# Designing a minibinder against phage UvsY

The target is UvsY from an uncultured Caudovirales phage, and the sequence used may cover just one domain.

Target sequence: MEKQTELESLLETWKKDSKINSTEPGRELLNIPVLHGKYLNILSNHKVALKRLEIEYAKLKRVKWEYYSGKMDETTLKKYGWNQFPYVLKSDISTYMESDDDLTKITETKIIYEEIIDVCTAILKELNSRTYQLKAFIDYEKFIQGV

The starting binder has 76 residues: SNDDDSDEGLTEEVIKKYAPLLQKMETALMAGDYAGAIEVERQFAKRGLSPKKARRLYVFYLGEIAREAMEEAAAQ

The site comprises a helical stretch of the target around Trp14, the loop from Lys19 to Thr23, and helical residues from Glu115 to Ile144. Every structure and outcome here is computed, with nothing measured in an assay. Each variant carries substitutions in the binder and is compared with the template, the best design so far.

## 1. What does p.Met70Ile do?

Prediction: p.Met70Ile gives a better predicted binder and becomes the template. On binder helix 3, methionine lies against the target's Trp14, Val119 and Ile123. Isoleucine keeps Trp14 and Ile123 but trades Val119 for Ala122. A compact, branched side chain may fit this hydrophobic patch more snugly.

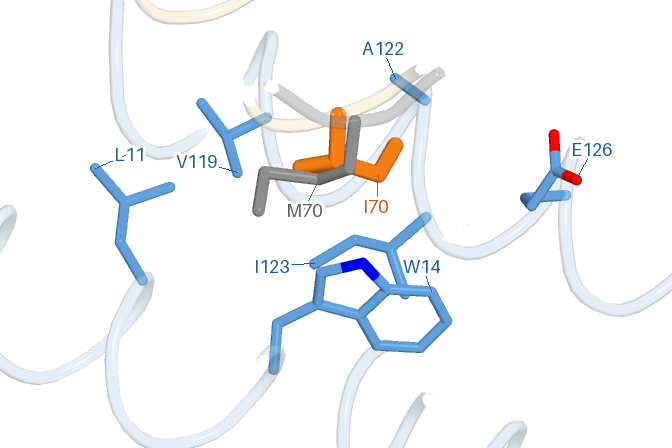
p.Met70Ile near Trp14, Ala122 and Ile123, with the old side chain gray, the new one orange and target residues blue. Each close-up shows one of several predicted models, with close polar atoms joined by dashes; the discussion ignores those that don't recur across predictions.

## 2. How do p.Leu29Met and p.Glu41Tyr fare together?

Prediction: the pair is damaging in the model. Met29, on binder helix 1, keeps leucine's contacts with target Phe137 and Tyr140. On helix 2, Tyr41 rests against Tyr140 without glutamate's hydrogen bond. Binder Met25 also leaves Tyr140, while Arg55 swaps target Ile144 for a salt bridge with Glu141. The lost hydrogen bond may matter, but neither substitution is tested alone.

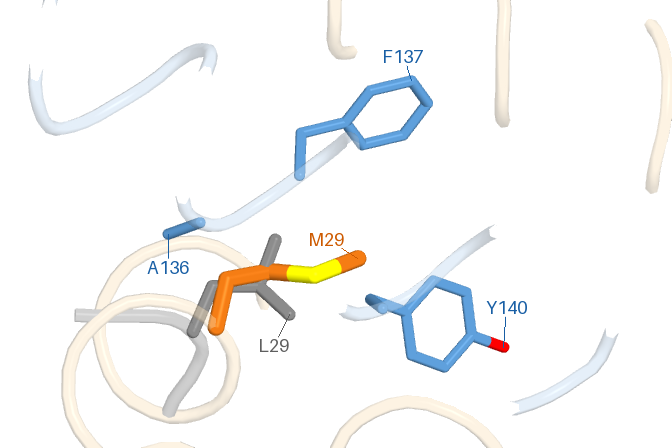
p.Leu29Met beside target Ala136, Phe137 and Tyr140.

## 3. What follows from p.Arg56Asn?

Prediction: p.Arg56Asn is tolerated, and the template stays. Arginine on binder helix 3 leans on the target loop at Ser22 and Thr23, which the shorter asparagine only grazes. That packing seems to contribute little.

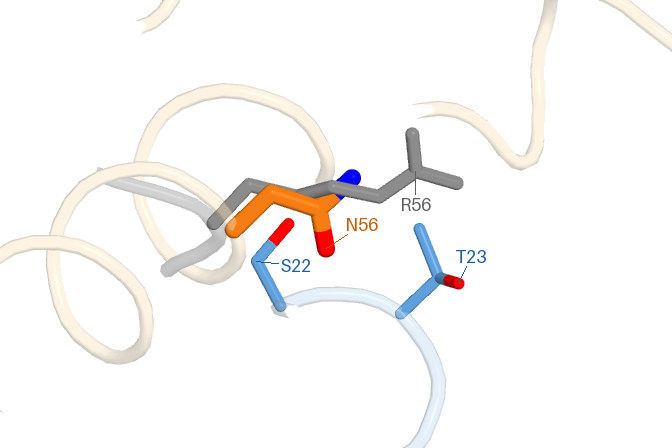
p.Arg56Asn beside target Ser22 and Thr23.

## 4. How does p.Met30Ile compare?

Prediction: p.Met30Ile makes no real difference and is not kept. Both side chains reach from binder helix 1 to target Tyr132 and Gln133. The variant adds a backbone hydrogen bond to Tyr132, without apparent benefit.

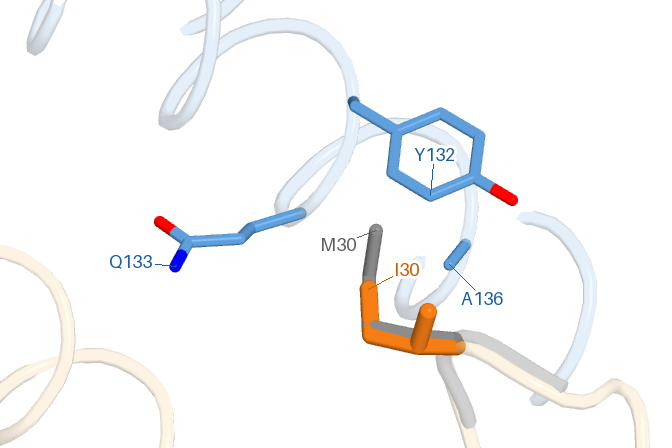
p.Met30Ile beside target Tyr132, Gln133 and Ala136.

## 5. What happens with p.Glu41Leu?

Prediction: p.Glu41Leu makes a far poorer predicted binder. The binder's glutamate both packs against and hydrogen-bonds to target Tyr140, and leucine has no polar group for that bond. The variant cannot be placed reliably on the target, so its contacts are unknown, but the result suggests a polar anchor is needed here.

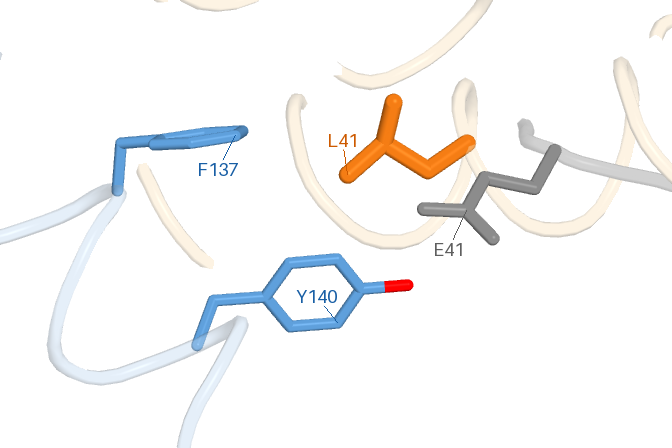
p.Glu41Leu laid onto the template's pose, near target Phe137 and Tyr140.

## 6. What comes of p.Tyr34Asp with p.Arg67Lys?

Prediction: the combination is tolerated but not adopted. Asp34 on binder helix 2 still meets target Tyr140 and Phe143, so a ring seems unnecessary for that contact. Lys67 on helix 3, like arginine, lies against target Lys15. Binder Ala66 gains a backbone hydrogen bond to target Trp14.

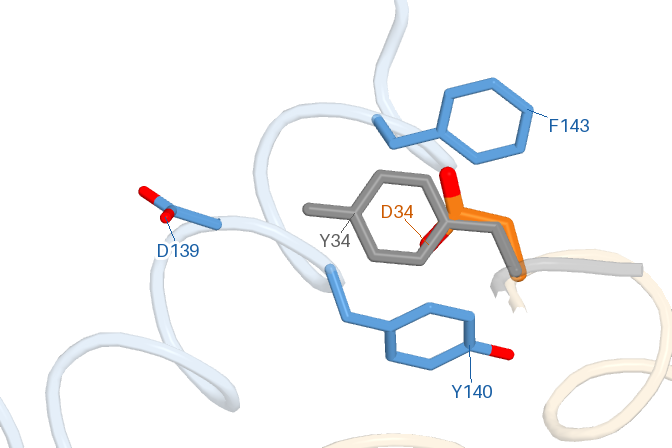
p.Tyr34Asp beside target Asp139, Tyr140 and Phe143.

## 7. What is the effect of p.Glu26Asn with p.Leu29Val?

Prediction: together they are predicted to be advantageous, and both enter the template. On binder helix 1, Asn26 gives up glutamate's hydrogen bond to target Gln133 and finds no lasting partner. Val29 keeps Phe137 and Tyr140 and adds Ala136.

Elsewhere, binder Ile38 reaches target Ile144, binder Val59 reaches target Ile20, and the Ala66 backbone hydrogen-bonds to target Trp14. Shorter side chains may let the binder settle closer, though neither substitution can be credited separately.

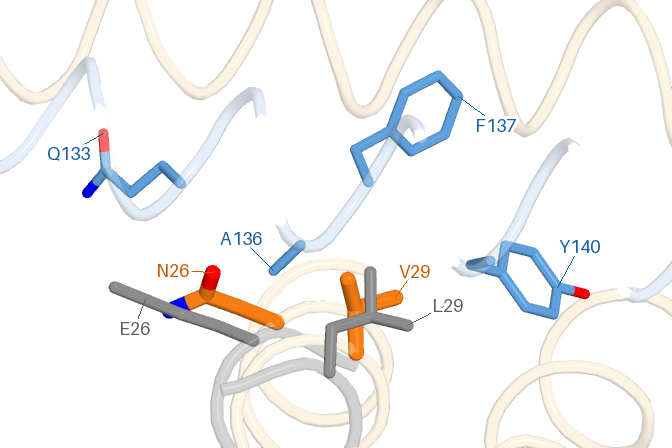
p.Leu29Val and p.Glu26Asn near target Gln133, Ala136, Phe137 and Tyr140.

## 8. How does p.Ala66Ser fare?

Prediction: p.Ala66Ser yields a poorer predicted binder. Alanine's backbone hydrogen bond from binder helix 3 to target Trp14 disappears, and serine only brushes Trp14, Glu126 and Arg130. Binder Arg67 picks up target Ser18. Even an added hydroxyl may disturb the close approach here.

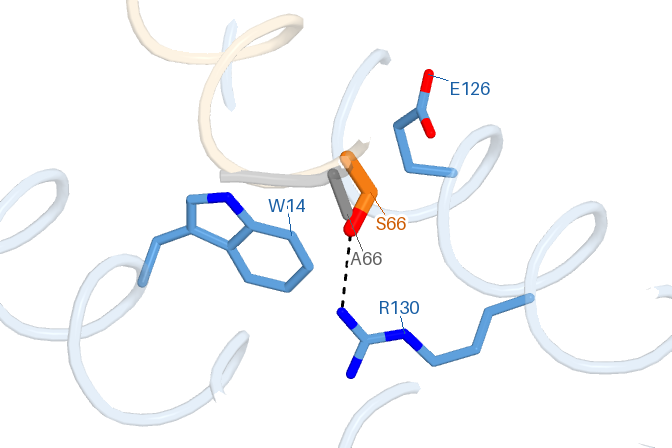
p.Ala66Ser beside target Trp14, Glu126 and Arg130.

## 9. What do p.Asp7Glu and p.Glu41Gly do together?

Prediction: binding is expected to weaken. In a binder loop, Glu7 loses aspartate's hydrogen bond to target Ser22. Gly41 makes no stable contact, and binder Met25 and Ile38 also leave target Tyr140. Binder Arg55 exchanges target Ile144 for Glu141 and the Ser22 backbone. Removing Glu41 is a plausible cause, given p.Glu41Leu, but this pair cannot establish it.

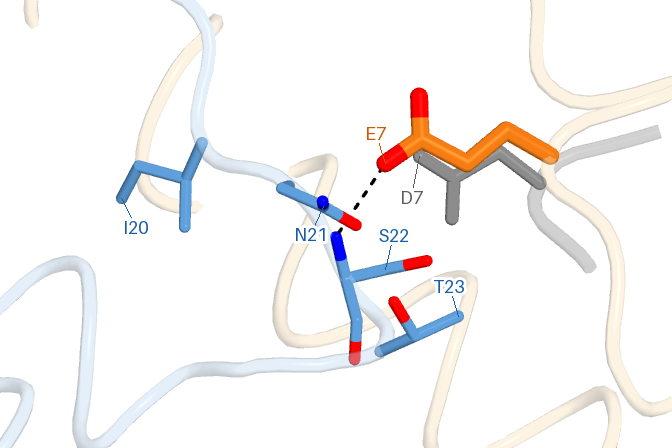
p.Asp7Glu beside the target loop from Ile20 to Thr23.

## 10. What does p.Ala66Val bring?

Prediction: p.Ala66Val is predicted to be severely damaging. Valine presses against target Trp14 and Glu126 in place of the backbone hydrogen bond. Binder Val59 loses target Ile20, while Arg67 again meets target Ser18. Together with serine, this suggests little room for anything larger than alanine.

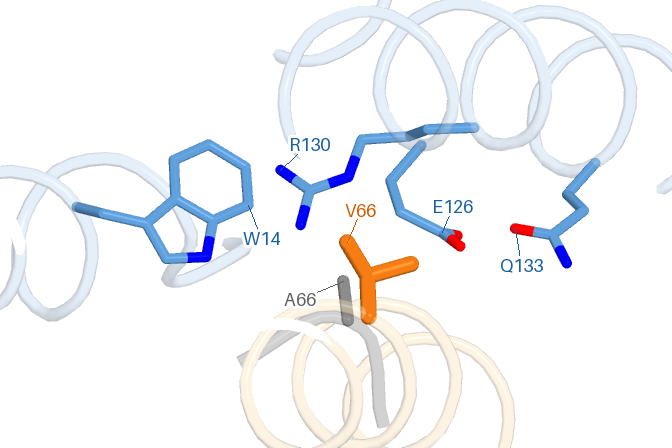
p.Ala66Val among target Trp14, Glu126, Arg130 and Gln133.

## 11. How does p.Asp7Ala compare?

Prediction: p.Asp7Ala is neutral, so the template stands. Alanine cannot make aspartate's side-chain hydrogen bond to target Ser22 and only skims Ser22 and Thr23. That bond appears dispensable, which points further toward Gly41 as the problem in variant 9.

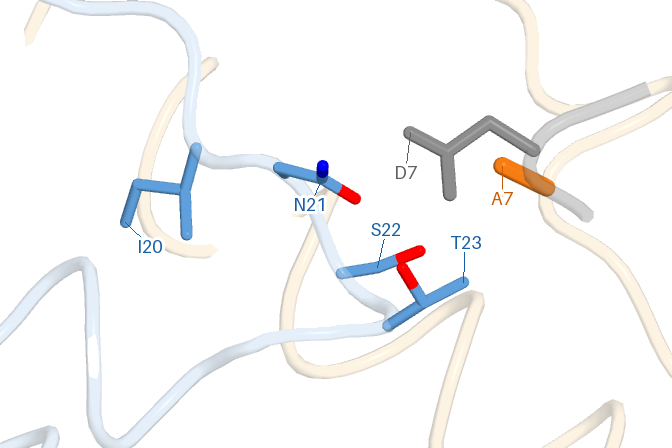
p.Asp7Ala beside target Ile20, Asn21, Ser22 and Thr23.

## 12. What follows from p.Ala37Leu with p.Arg55Lys?

Prediction: this variant is a poorer predicted binder. Leu37 on binder helix 2 still contacts target Tyr140, but binder Met25 and Val29 no longer do. Lys55 on helix 3 keeps target Phe137 and loses Ile144, while binder Ala69 gains target Glu126. Leucine's bulk may crowd its neighbors off Tyr140, although lysine could also be responsible.

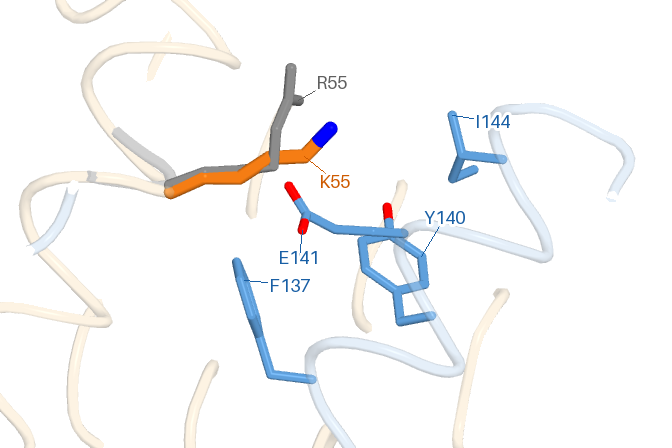
p.Arg55Lys near target Phe137, Tyr140, Glu141 and Ile144.

## 13. What happens with p.Ile70Leu?

Prediction: p.Ile70Leu is a much poorer predicted binder. Leucine keeps target Trp14, Ala122 and Ile123, but reaches Val119, as methionine did, and leaves Glu126, which isoleucine touches in this template. Binder Ala66 loses its hydrogen bond to Trp14. The two side chains are isomers, so shape is the likely cause: leucine branches farther from the backbone.

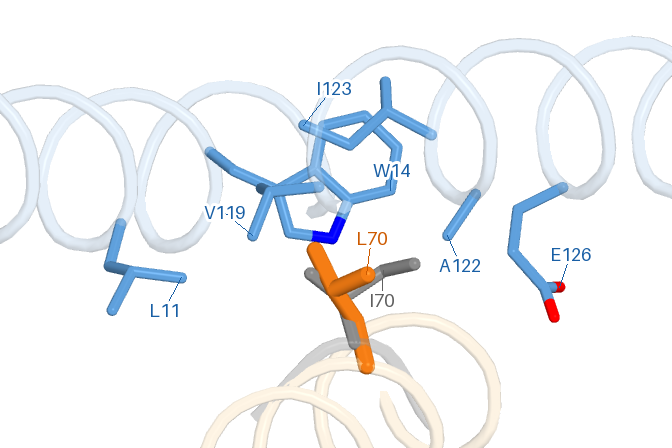
p.Ile70Leu among target Trp14, Val119, Ala122, Ile123 and Glu126.

## 14. How do p.Leu10Arg and p.Glu64Ile fare together?

Prediction: the pair is tolerated and not carried forward. Binder Leu10, in a loop, and Glu64, on helix 3, only graze target Ser22 and Lys19 respectively, and neither replacement holds a contact. Binder Glu8 forms a salt bridge with Lys19 as Asp7 releases Ser22. Both substituted positions look peripheral.

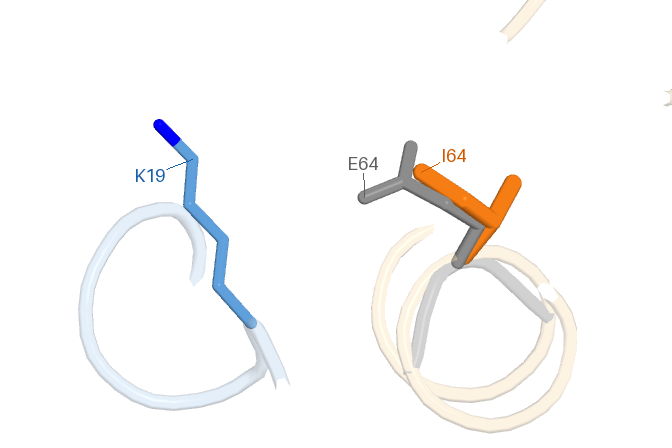
p.Glu64Ile near target Lys19.

## 15. What is the effect of p.Arg67His?

Prediction: p.Arg67His leaves predicted binding about the same, and the template stays. Histidine rests on target Lys15, as arginine and lysine do, and binder Ala69 gains target Glu126. Position 67 seems undemanding.

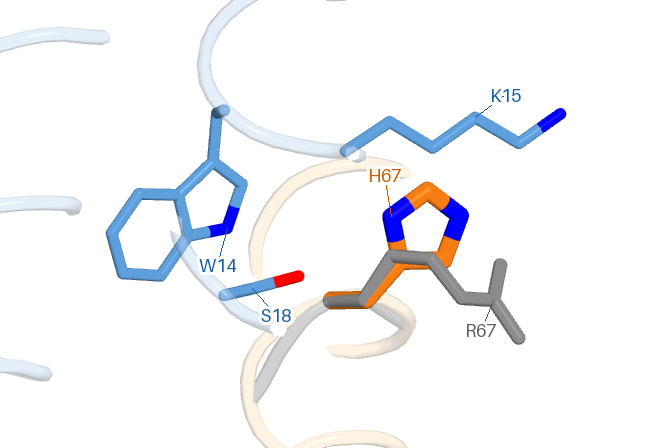
p.Arg67His beside target Trp14, Lys15 and Ser18.

## 16. What does p.Ile70Val do?

Prediction: p.Ile70Val is tolerated, without displacing the template. Valine retains target Trp14, Ala122 and Ile123, while Glu126 now meets binder Ala69 instead. Valine shares isoleucine's branch next to the backbone, supporting the shape explanation. Binder Ala66 loses its hydrogen bond here too, so that loss alone cannot explain leucine's result.

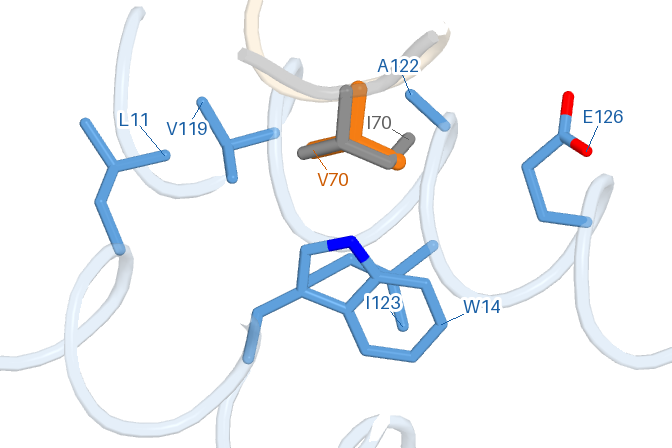
p.Ile70Val among target Trp14, Ala122, Ile123 and Glu126.

## What does this target want from a binder?

The best design is variant 7, carrying p.Glu26Asn, p.Leu29Val and p.Met70Ile. It is a far better predicted binder than the start, with a confidently modelled interface.

Final sequence: SNDDDSDEGLTEEVIKKYAPLLQKMNTAVMAGDYAGAIEVERQFAKRGLSPKKARRLYVFYLGEIAREAIEEAAAQ

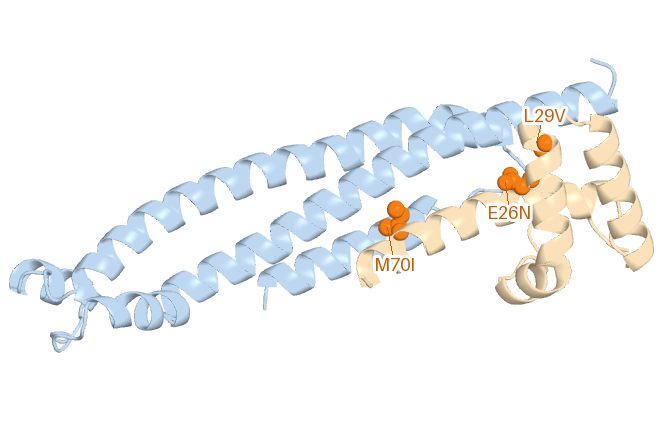
The final complex, with the target pale blue, the binder pale orange and side chains that differ from the start as orange spheres.

Around target Phe137 and Tyr140, the predictions favor a hydrogen-bonding glutamate at binder position 41, amid packing from Met25, Val29, Ala37, Ile38 and Arg55. Val29 is favored together with Asn26. Every variant that replaces Glu41 or pulls Met25 off Tyr140 is a poorer predicted binder, though most involve paired substitutions.

Around target Trp14 and Ile123, the predictions favor alanine at binder position 66 and a β-branched hydrophobic residue, isoleucine or valine, at 70. Binder positions 7, 30, 56 and 67 accept the alternatives tried, as do 10, 34 and 64 within pairs.

The predictions argue against enlarging Ala66, placing leucine at 70 and giving up Glu41's bond to target Tyr140.